The target is a fibronectin type-III domain-containing protein from Geobacteraceae.

Target sequence: MNAPLSLPTLVNLNVLMSLNPAEALTMKDNVVSALTNHPFFKDIPLGPLEEAGNNLQETLSHTSAGNYAMIPQRDQHLSTVIKELTRVAFRVQLQALDENAQLRTAGLPLLERRTRVPKAHRGPVQQLQGLEVTNLETPGEVLINADSQEAAFGYQFQYTRRDPNLQEDWIDEAPGPHRGCKKIIVRGLDPLNRYSFRGRAIGDDGPGPWSAPVTIPVT

Starting minibinder: MLTKEDVEKFIEELVELLSEEDKKKFEKFKKEIMSKEEIEPYDDGEGYYSNPAQNLLVRFLVFVRKLKQ

Predicted complex (target, then binder):
């Protein structure tokens, strides 16, 4: 039961998303240089990346010379370079499937895999905190947010129109449990009624304590 | 900022490079994995990636790897 397919080595998308203009231009140059006439990577379109890089270089030159009115254009071009780098990265990633040595030659940053001893116990989850419930514009729909916990791999929410102190009256939110605790939408509630909401994190040792209930009039 | 939606668009672009047979198999992946609001991390017993956009990419790469088996 213990030998899933190995996790592929990935391009480090977090590095790509954090590039400033000078870093993005440097990475574009490195990737274009590495992939031009590459013996393994074939037919990867570099034109859009080079064009985005030229546009960024031009606007960066203007903003560096003090033309600050061009900052929005520079930042738009930076976003384009990052997206085009990401497109190249995905094509490289696909062609280099199970070819880690080739992947390392593409000029892209690689994600060092999280290494850990086989599934160490992450500790118990805590009482869910920061529960916020707000009405959405659609009648009978609410948005739930809560504070995440590193130890949690799931989150469960419940609601009731009845006394929140009666444990048997809570209704499980579907399709929960959820992997995350942000932007959870509950639909189909009866508007103009007060509802109470609660949530809990789910961890390796089972679910944590329920949050304090939050009560709102649903609109 | 790279989002799950951005990764979905890039995956659709890559799928066009697949055979017609594999494109049919991709429809199952689309319905079972990409359609979900939350993407479960792929844990190979040694670890997983925590970024949601990376989770979707990893799931797609695992799908492609299985096509070649």
């Amino acid at each position: 039961m213990n030998a899933p397919l190995s996790l592929p080595t990935l391009v480090n998308l977090n590095v790509l998303m954090s590039l400033n203009p000078a870093e993005a231009l440097t990475m574009k140059d490195n990737v274009v240089s590495a992939l031009t006439n590459h013996p393994f990577f074939k037919d990867i379109p570099l034109g859009p990346l080079e064009e985005a890089g030229n546009n960024l270089q031009e606007t960066l030159s203007h903003t560096s010379a003090g033309n600050y009115a061009m900052i929005p254009q520079r930042d738009q071009h930076l976003s384009t370079v990052i997206k085009e780098l990401t497109r190249v990265a995905f094509r490289v990633q696909l062609q280099a499937l199970d070819e880690n040595a080739q992947l390392r030659t593409a000029g892209l940053p690689l994600l060092e895999r999280r290494t850990r001893v086989p599934k160490a116990h992450r500790g118990p989850v805590q009482q869910l905190q920061g529960l916020e419930v707000t009405n959405l514009e659609t009648p009978g729909e609410v948005l739930i947010n809560a504070d995440s916990q590193e130890a949690a791999f799931g989150y469960q929410f419940q609601y009731t129109r009845r006394d929140p102190n009666l444990q048997e009256d809570w209704i499980d939110e579907a399709p929960g449990p959820h992997r995350g605790c942000k932007k959870i939408i509950v639909r189909g509630l009866d508007p103009l009624n007060r509802y109470s909401f609660r949530g809990r994190a789910i961890g390796d040792d089972g679910p944590g304590p329920w949050s304090a209930p939050v009560t709102i009039p649903v609109t | 900022m790279l989002t799950k939606e951005d990764v979905e668009k890039f995956i659709e672009e890559l799928v066009e490079l697949l055979s017609e047979e594999d494109k049919k198999k991709f429809e199952k992946f689309k319905k079972e994995i990409m359609s979900k609001e939350e993407i479960e991390p792929y844990d190979d017993g040694e670890g997983y990636y925590s970024n949601p956009a990376q989770n979707l990419l990893v799931r797609f790469l695992v799908f492609v790897r299985k096509l070649k088996q």

Every structure and binding outcome here is a computed prediction, not a measurement.

## Mutant 1: L14Q

Q: Binder L14, in helix 1, rests against target F90 and R91. Would L14Q bind more weakly than the starting design, or more strongly?

A: More strongly, the prediction says, so this mutant becomes the parent. Q14 moves to target L94, which binder L61 now also reaches, while binder F10 leaves target T86. These contacts don't clearly explain the gain.

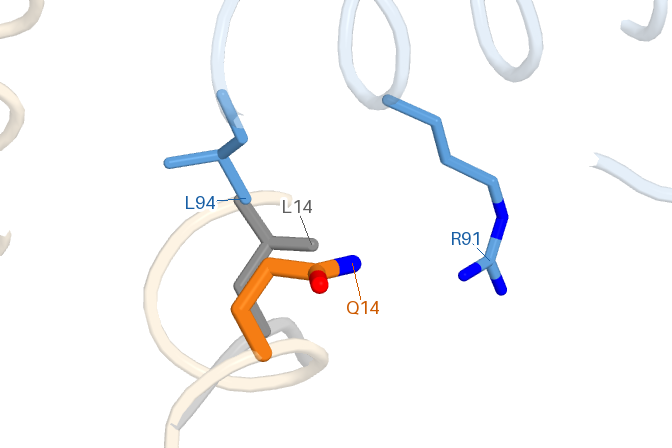
L14Q beside target R91 and L94, with the old side chain gray, the new one orange and target residues blue. Throughout, dashed lines are the polar contacts of just the one model drawn; the discussion ignores those that don't recur across predictions.

## Mutant 2: E40Q, Y42F, Y48K, L61A

Q: In the binder's loop, E40 forms a salt bridge with target R179, Y42 touches target L5 and L7 and hydrogen-bonds to L5's backbone, and Y48 meets target V117. In helix 3, L61 contacts target P8, Q93, L94 and L97. Do E40Q, Y42F, Y48K and L61A make a stronger binder?

A: No, predicted binding is far weaker. The binder shifts, all three loop positions disengage, and A61 only grazes the target. Losing polar links and hydrophobic bulk together probably hurts, though no single substitution can be blamed.

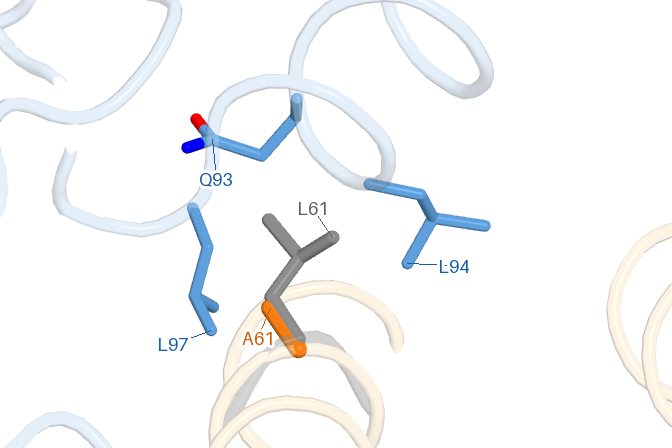
L61A with target Q93, L94 and L97.

## Mutant 3: R59Y

Q: Binder R59, in helix 3, has no lasting target contact. Is R59Y likely to gain or lose affinity?

A: It is predicted to lose a great deal. Y59 stays unengaged too, but the binder moves and its Y42 loses the hydrogen bond to target L5. The effect may be indirect, perhaps through the binder's own structure.

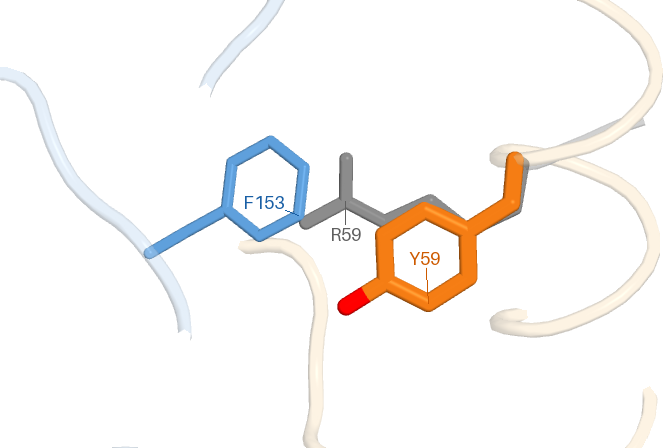
R59Y with target F153.

## Mutant 4: K36V, D43E

Q: Among the binder's loop residues, K36 has no regular partner on the target and D43 just brushes target K119. How do K36V and D43E alter recognition?

A: Predicted recognition worsens sharply. Neither new residue holds the target, the pose changes, and binder Y42 again releases target L5. Local contacts offer little explanation.

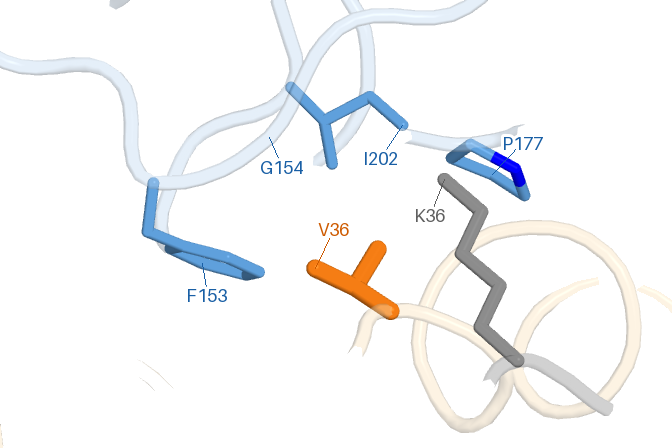
K36V with target F153, G154, P177 and I202.

## Mutant 5: Y49F, Q54L

Q: Binder loop residue Y49 touches target L7, L10, L111 and R113 and hydrogen-bonds to the backbone of target P8. Binder Q54, in helix 3, meets target L10 and L111. Would Y49F with Q54L weaken or strengthen binding?

A: Weaker binding is expected. In a shifted pose, F49 keeps only target L7 and L10, and L54 turns to target L13. Phenylalanine lacks tyrosine's hydroxyl, so the missing hydrogen bond is one plausible cause.

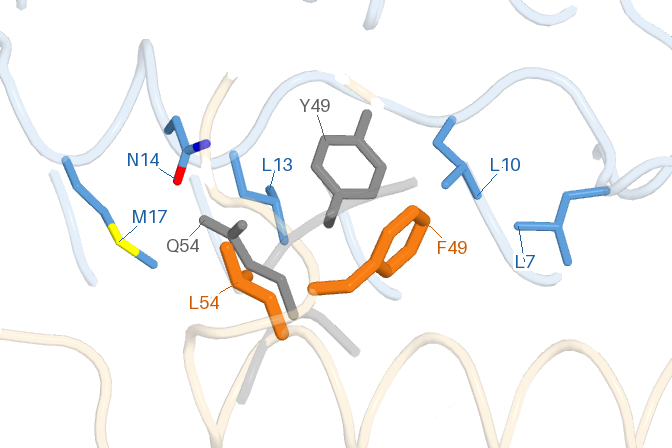
Y49F and Q54L with target L7, L10, L13, N14 and M17.

## Mutant 6: Y49F

Q: The parent still has Y49 bonded to the backbone of target P8. Is Y49F alone a stronger binder?

A: No, it is modelled as far weaker. F49 retains target L7, L10 and L111 but loses target R113 and the hydrogen bond, and the binder shifts. The hydroxyl seems to help seat the ring in this parent's pose, and Q54L may have softened its loss in mutant 5.

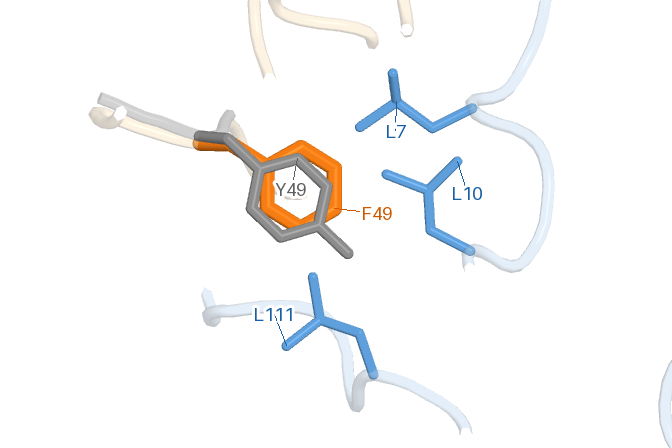
Y49F with target L7, L10 and L111.

## Mutant 7: V7A, Q14L

Q: In the parent's helix 1, V7 makes no consistent target contact and Q14 touches target L94. Should V7A with Q14L gain or lose affinity?

A: A gain is predicted, and this becomes the parent. A7 meets target F90, while the restored L14 spans target F90, R91 and L94. The binder repositions, its D6 forming a salt bridge with target K83 and its Y49 leaving target L7.

Only V7A now separates this design from the start. Leucine at 14 fared worse than glutamine alongside V7, so the smaller alanine may let the helix settle where leucine fits well.

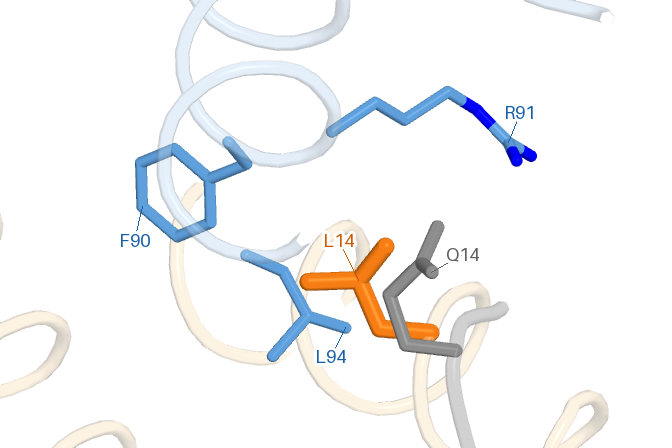
Q14L with target F90, R91 and L94.

## Mutant 8: Y49A, A53L, F60Y, L61I

Q: Binder Y49 now leans on target R114. In helix 3, A53 skims target L13 and F90, F60 skims target L94, and L61 contacts target Q93. How do Y49A, A53L, F60Y and L61I alter recognition?

A: Computed recognition improves, and all four carry forward. Y60 settles against target L94, and I61 reaches target P8 as well as Q93. A49 and L53 make only glancing contacts. A snugger helix 3 may explain the gain, but no substitution is isolated. Binder Y49 had already lost its bond to target P8, which may be why it is now replaceable.

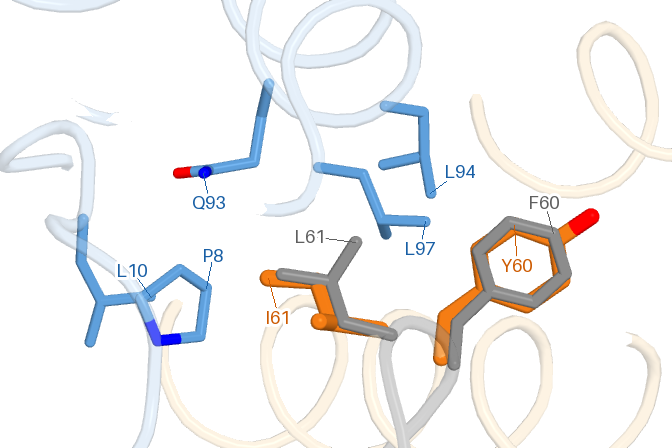
L61I and F60Y with target P8, L10, Q93, L94 and L97.

## Mutant 9: Q69M

Q: The binder's C-terminal Q69 grazes target L5. Would Q69M bind more weakly or more strongly?

A: Probably neither: predicted binding is roughly equal, and the parent stays. M69 likewise grazes target L5, presumably too lightly for its hydrophobicity to matter.

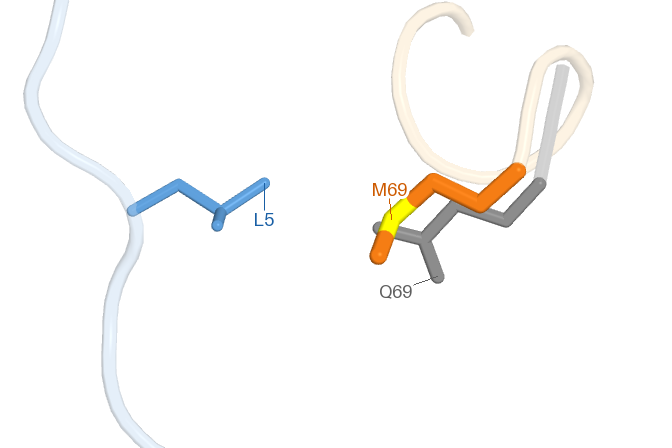
Q69M with target L5.

## Mutant 10: E38M, D44N

Q: In the binder's loop, E38 has no stable target contact. D44 touches target S6 and L7, hydrogen-bonds to L7's backbone and forms a salt bridge with target R113. Do E38M and D44N make a stronger binder?

A: No, a much weaker one is predicted. The pose shifts and neither new residue engages the target. Neutral asparagine cannot replace the salt bridge, making D44N the likelier cause, although E38M may contribute.

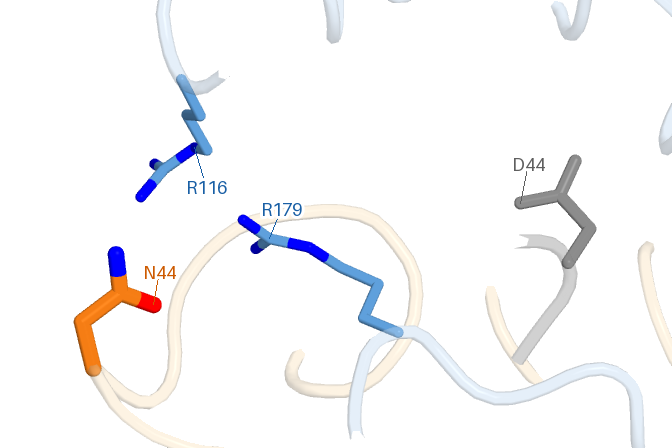
D44N with target R116 and R179.

## Mutant 11: I11M, G47Q

Q: Binder I11, in helix 1, touches target F90, while the loop's G47 hydrogen-bonds through its backbone to target R113. Are I11M and G47Q likely to raise or lower affinity?

A: Predicted affinity falls steeply. M11 keeps target F90, and Q47 bonds to the backbone of target P8 and L10, but binder D44 loses its salt bridge to target R113. A side chain at 47 may distort the loop, though the two substitutions aren't separated.

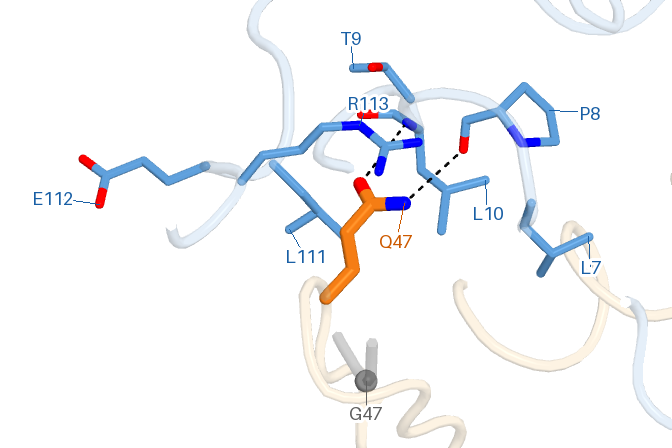
G47Q with target residues including P8, L10 and R113.

## Mutant 12: F10I

Q: Binder F10, in helix 1, lies across target K83, T86, R87 and F90. How does F10I alter recognition?

A: Modelled recognition becomes far worse. I10 reaches only target R87 and F90. The smaller, branched side chain apparently cannot cover the target helix as the ring does.

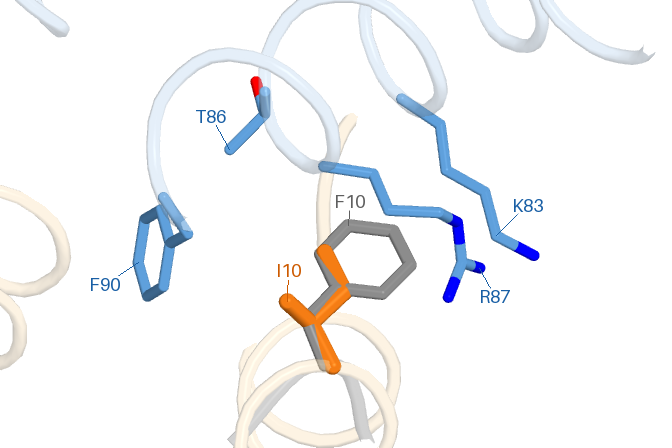
F10I with target K83, T86, R87 and F90.

## Mutant 13: E13V

Q: Binder E13, in helix 1, forms a salt bridge with target R87. Would E13V weaken or strengthen binding?

A: It is expected to weaken it greatly. V13 touches target F90 and binder E16 pairs with target R91, but these seemingly cannot replace the lost bridge. Valine's poor helix propensity may add to the cost.

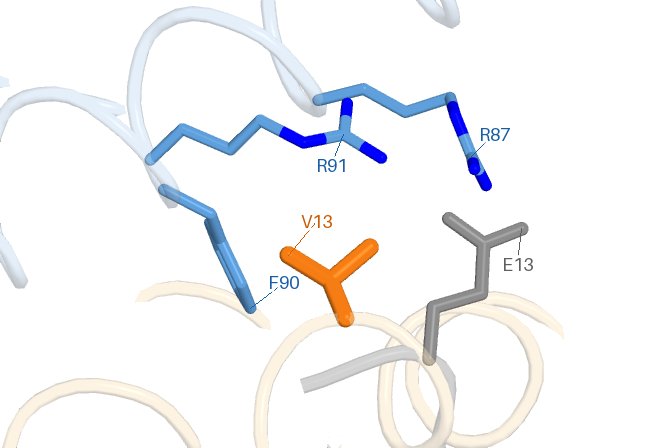
E13V with target R87, F90 and R91.

## Mutant 14: Q69E

Q: The parent's terminal Q69 lightly brushes target L5. Is Q69E a stronger binder?

A: No, it is predicted to bind about as well, so the parent stays. E69 holds no target residue. Binder M1 also leaves target L78, S79 and I82, suggesting that those contacts matter little.

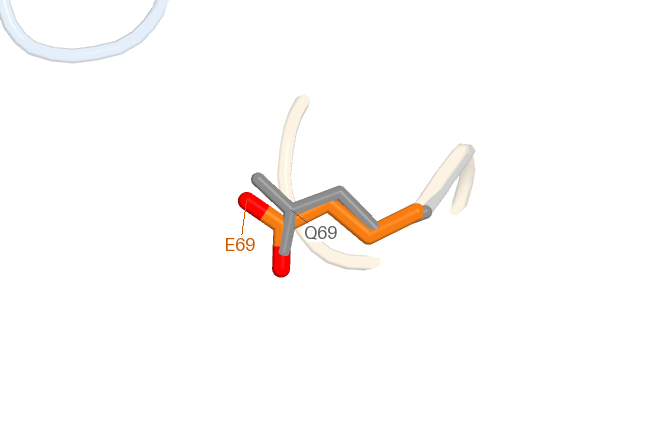
Q69E, with no target residue close enough to draw.

## Mutant 15: E46Q

Q: Binder loop residue E46 forms a salt bridge with target R113 and a backbone-to-backbone hydrogen bond with target T115. Is E46Q likely to gain or lose affinity?

A: Likely neither; computed affinity holds, and the parent is kept. Q46 gives up both links but still lies against target R113, bonding to it through its own backbone. The charge may be dispensable because binder D44 already pairs with that arginine.

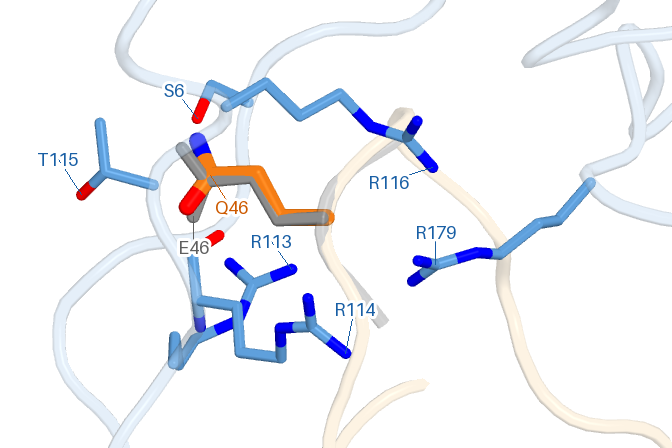
E46Q with target residues including R113, R114 and T115.

## What this target wants

The best design is mutant 8, predicted to bind far better than the start. It carries V7A, Y49A, A53L, F60Y and L61I.

Final sequence: MLTKEDAEKFIEELVELLSEEDKKKFEKFKKEIMSKEEIEPYDDGEGYASNPLQNLLVRYIVFVRKLKQ

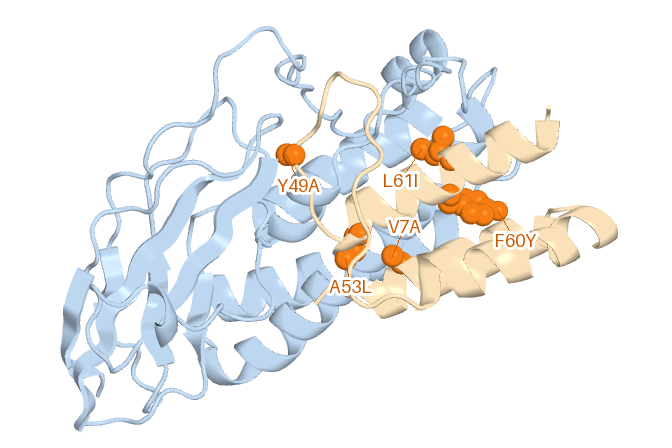
The final complex, with the target pale blue, the binder pale orange and side chains that differ from the start as orange spheres.

In binder helix 1, the predictions favor a small A7, an aromatic F10 and hydrophobic I11 and L14 around target F90, although position 14 depends on context. Acidic D6 and E13 complement target K83 and R87.

In the binder's loop, they favor keeping Y42 against target P4 and L7, and acidic D44 and flexible G47 beside target R113, though that evidence comes from combined substitutions. Binder position 46 tolerates glutamine.

In helix 3, they favor substantial, mostly nonpolar side chains, with Y60 on target L94 and I61 on target P8 and Q93. Binder L57, V58 and V64 extend this surface and R65 pairs with target D98, but these four remain untested. The binder's terminal position 69 makes little difference.

The predictions argue against shrinking binder F10, swapping E13 for valine, or removing Y49's hydroxyl while it bonds to the target backbone. They also caution against treating noncontacting residues such as binder R59 as free to change.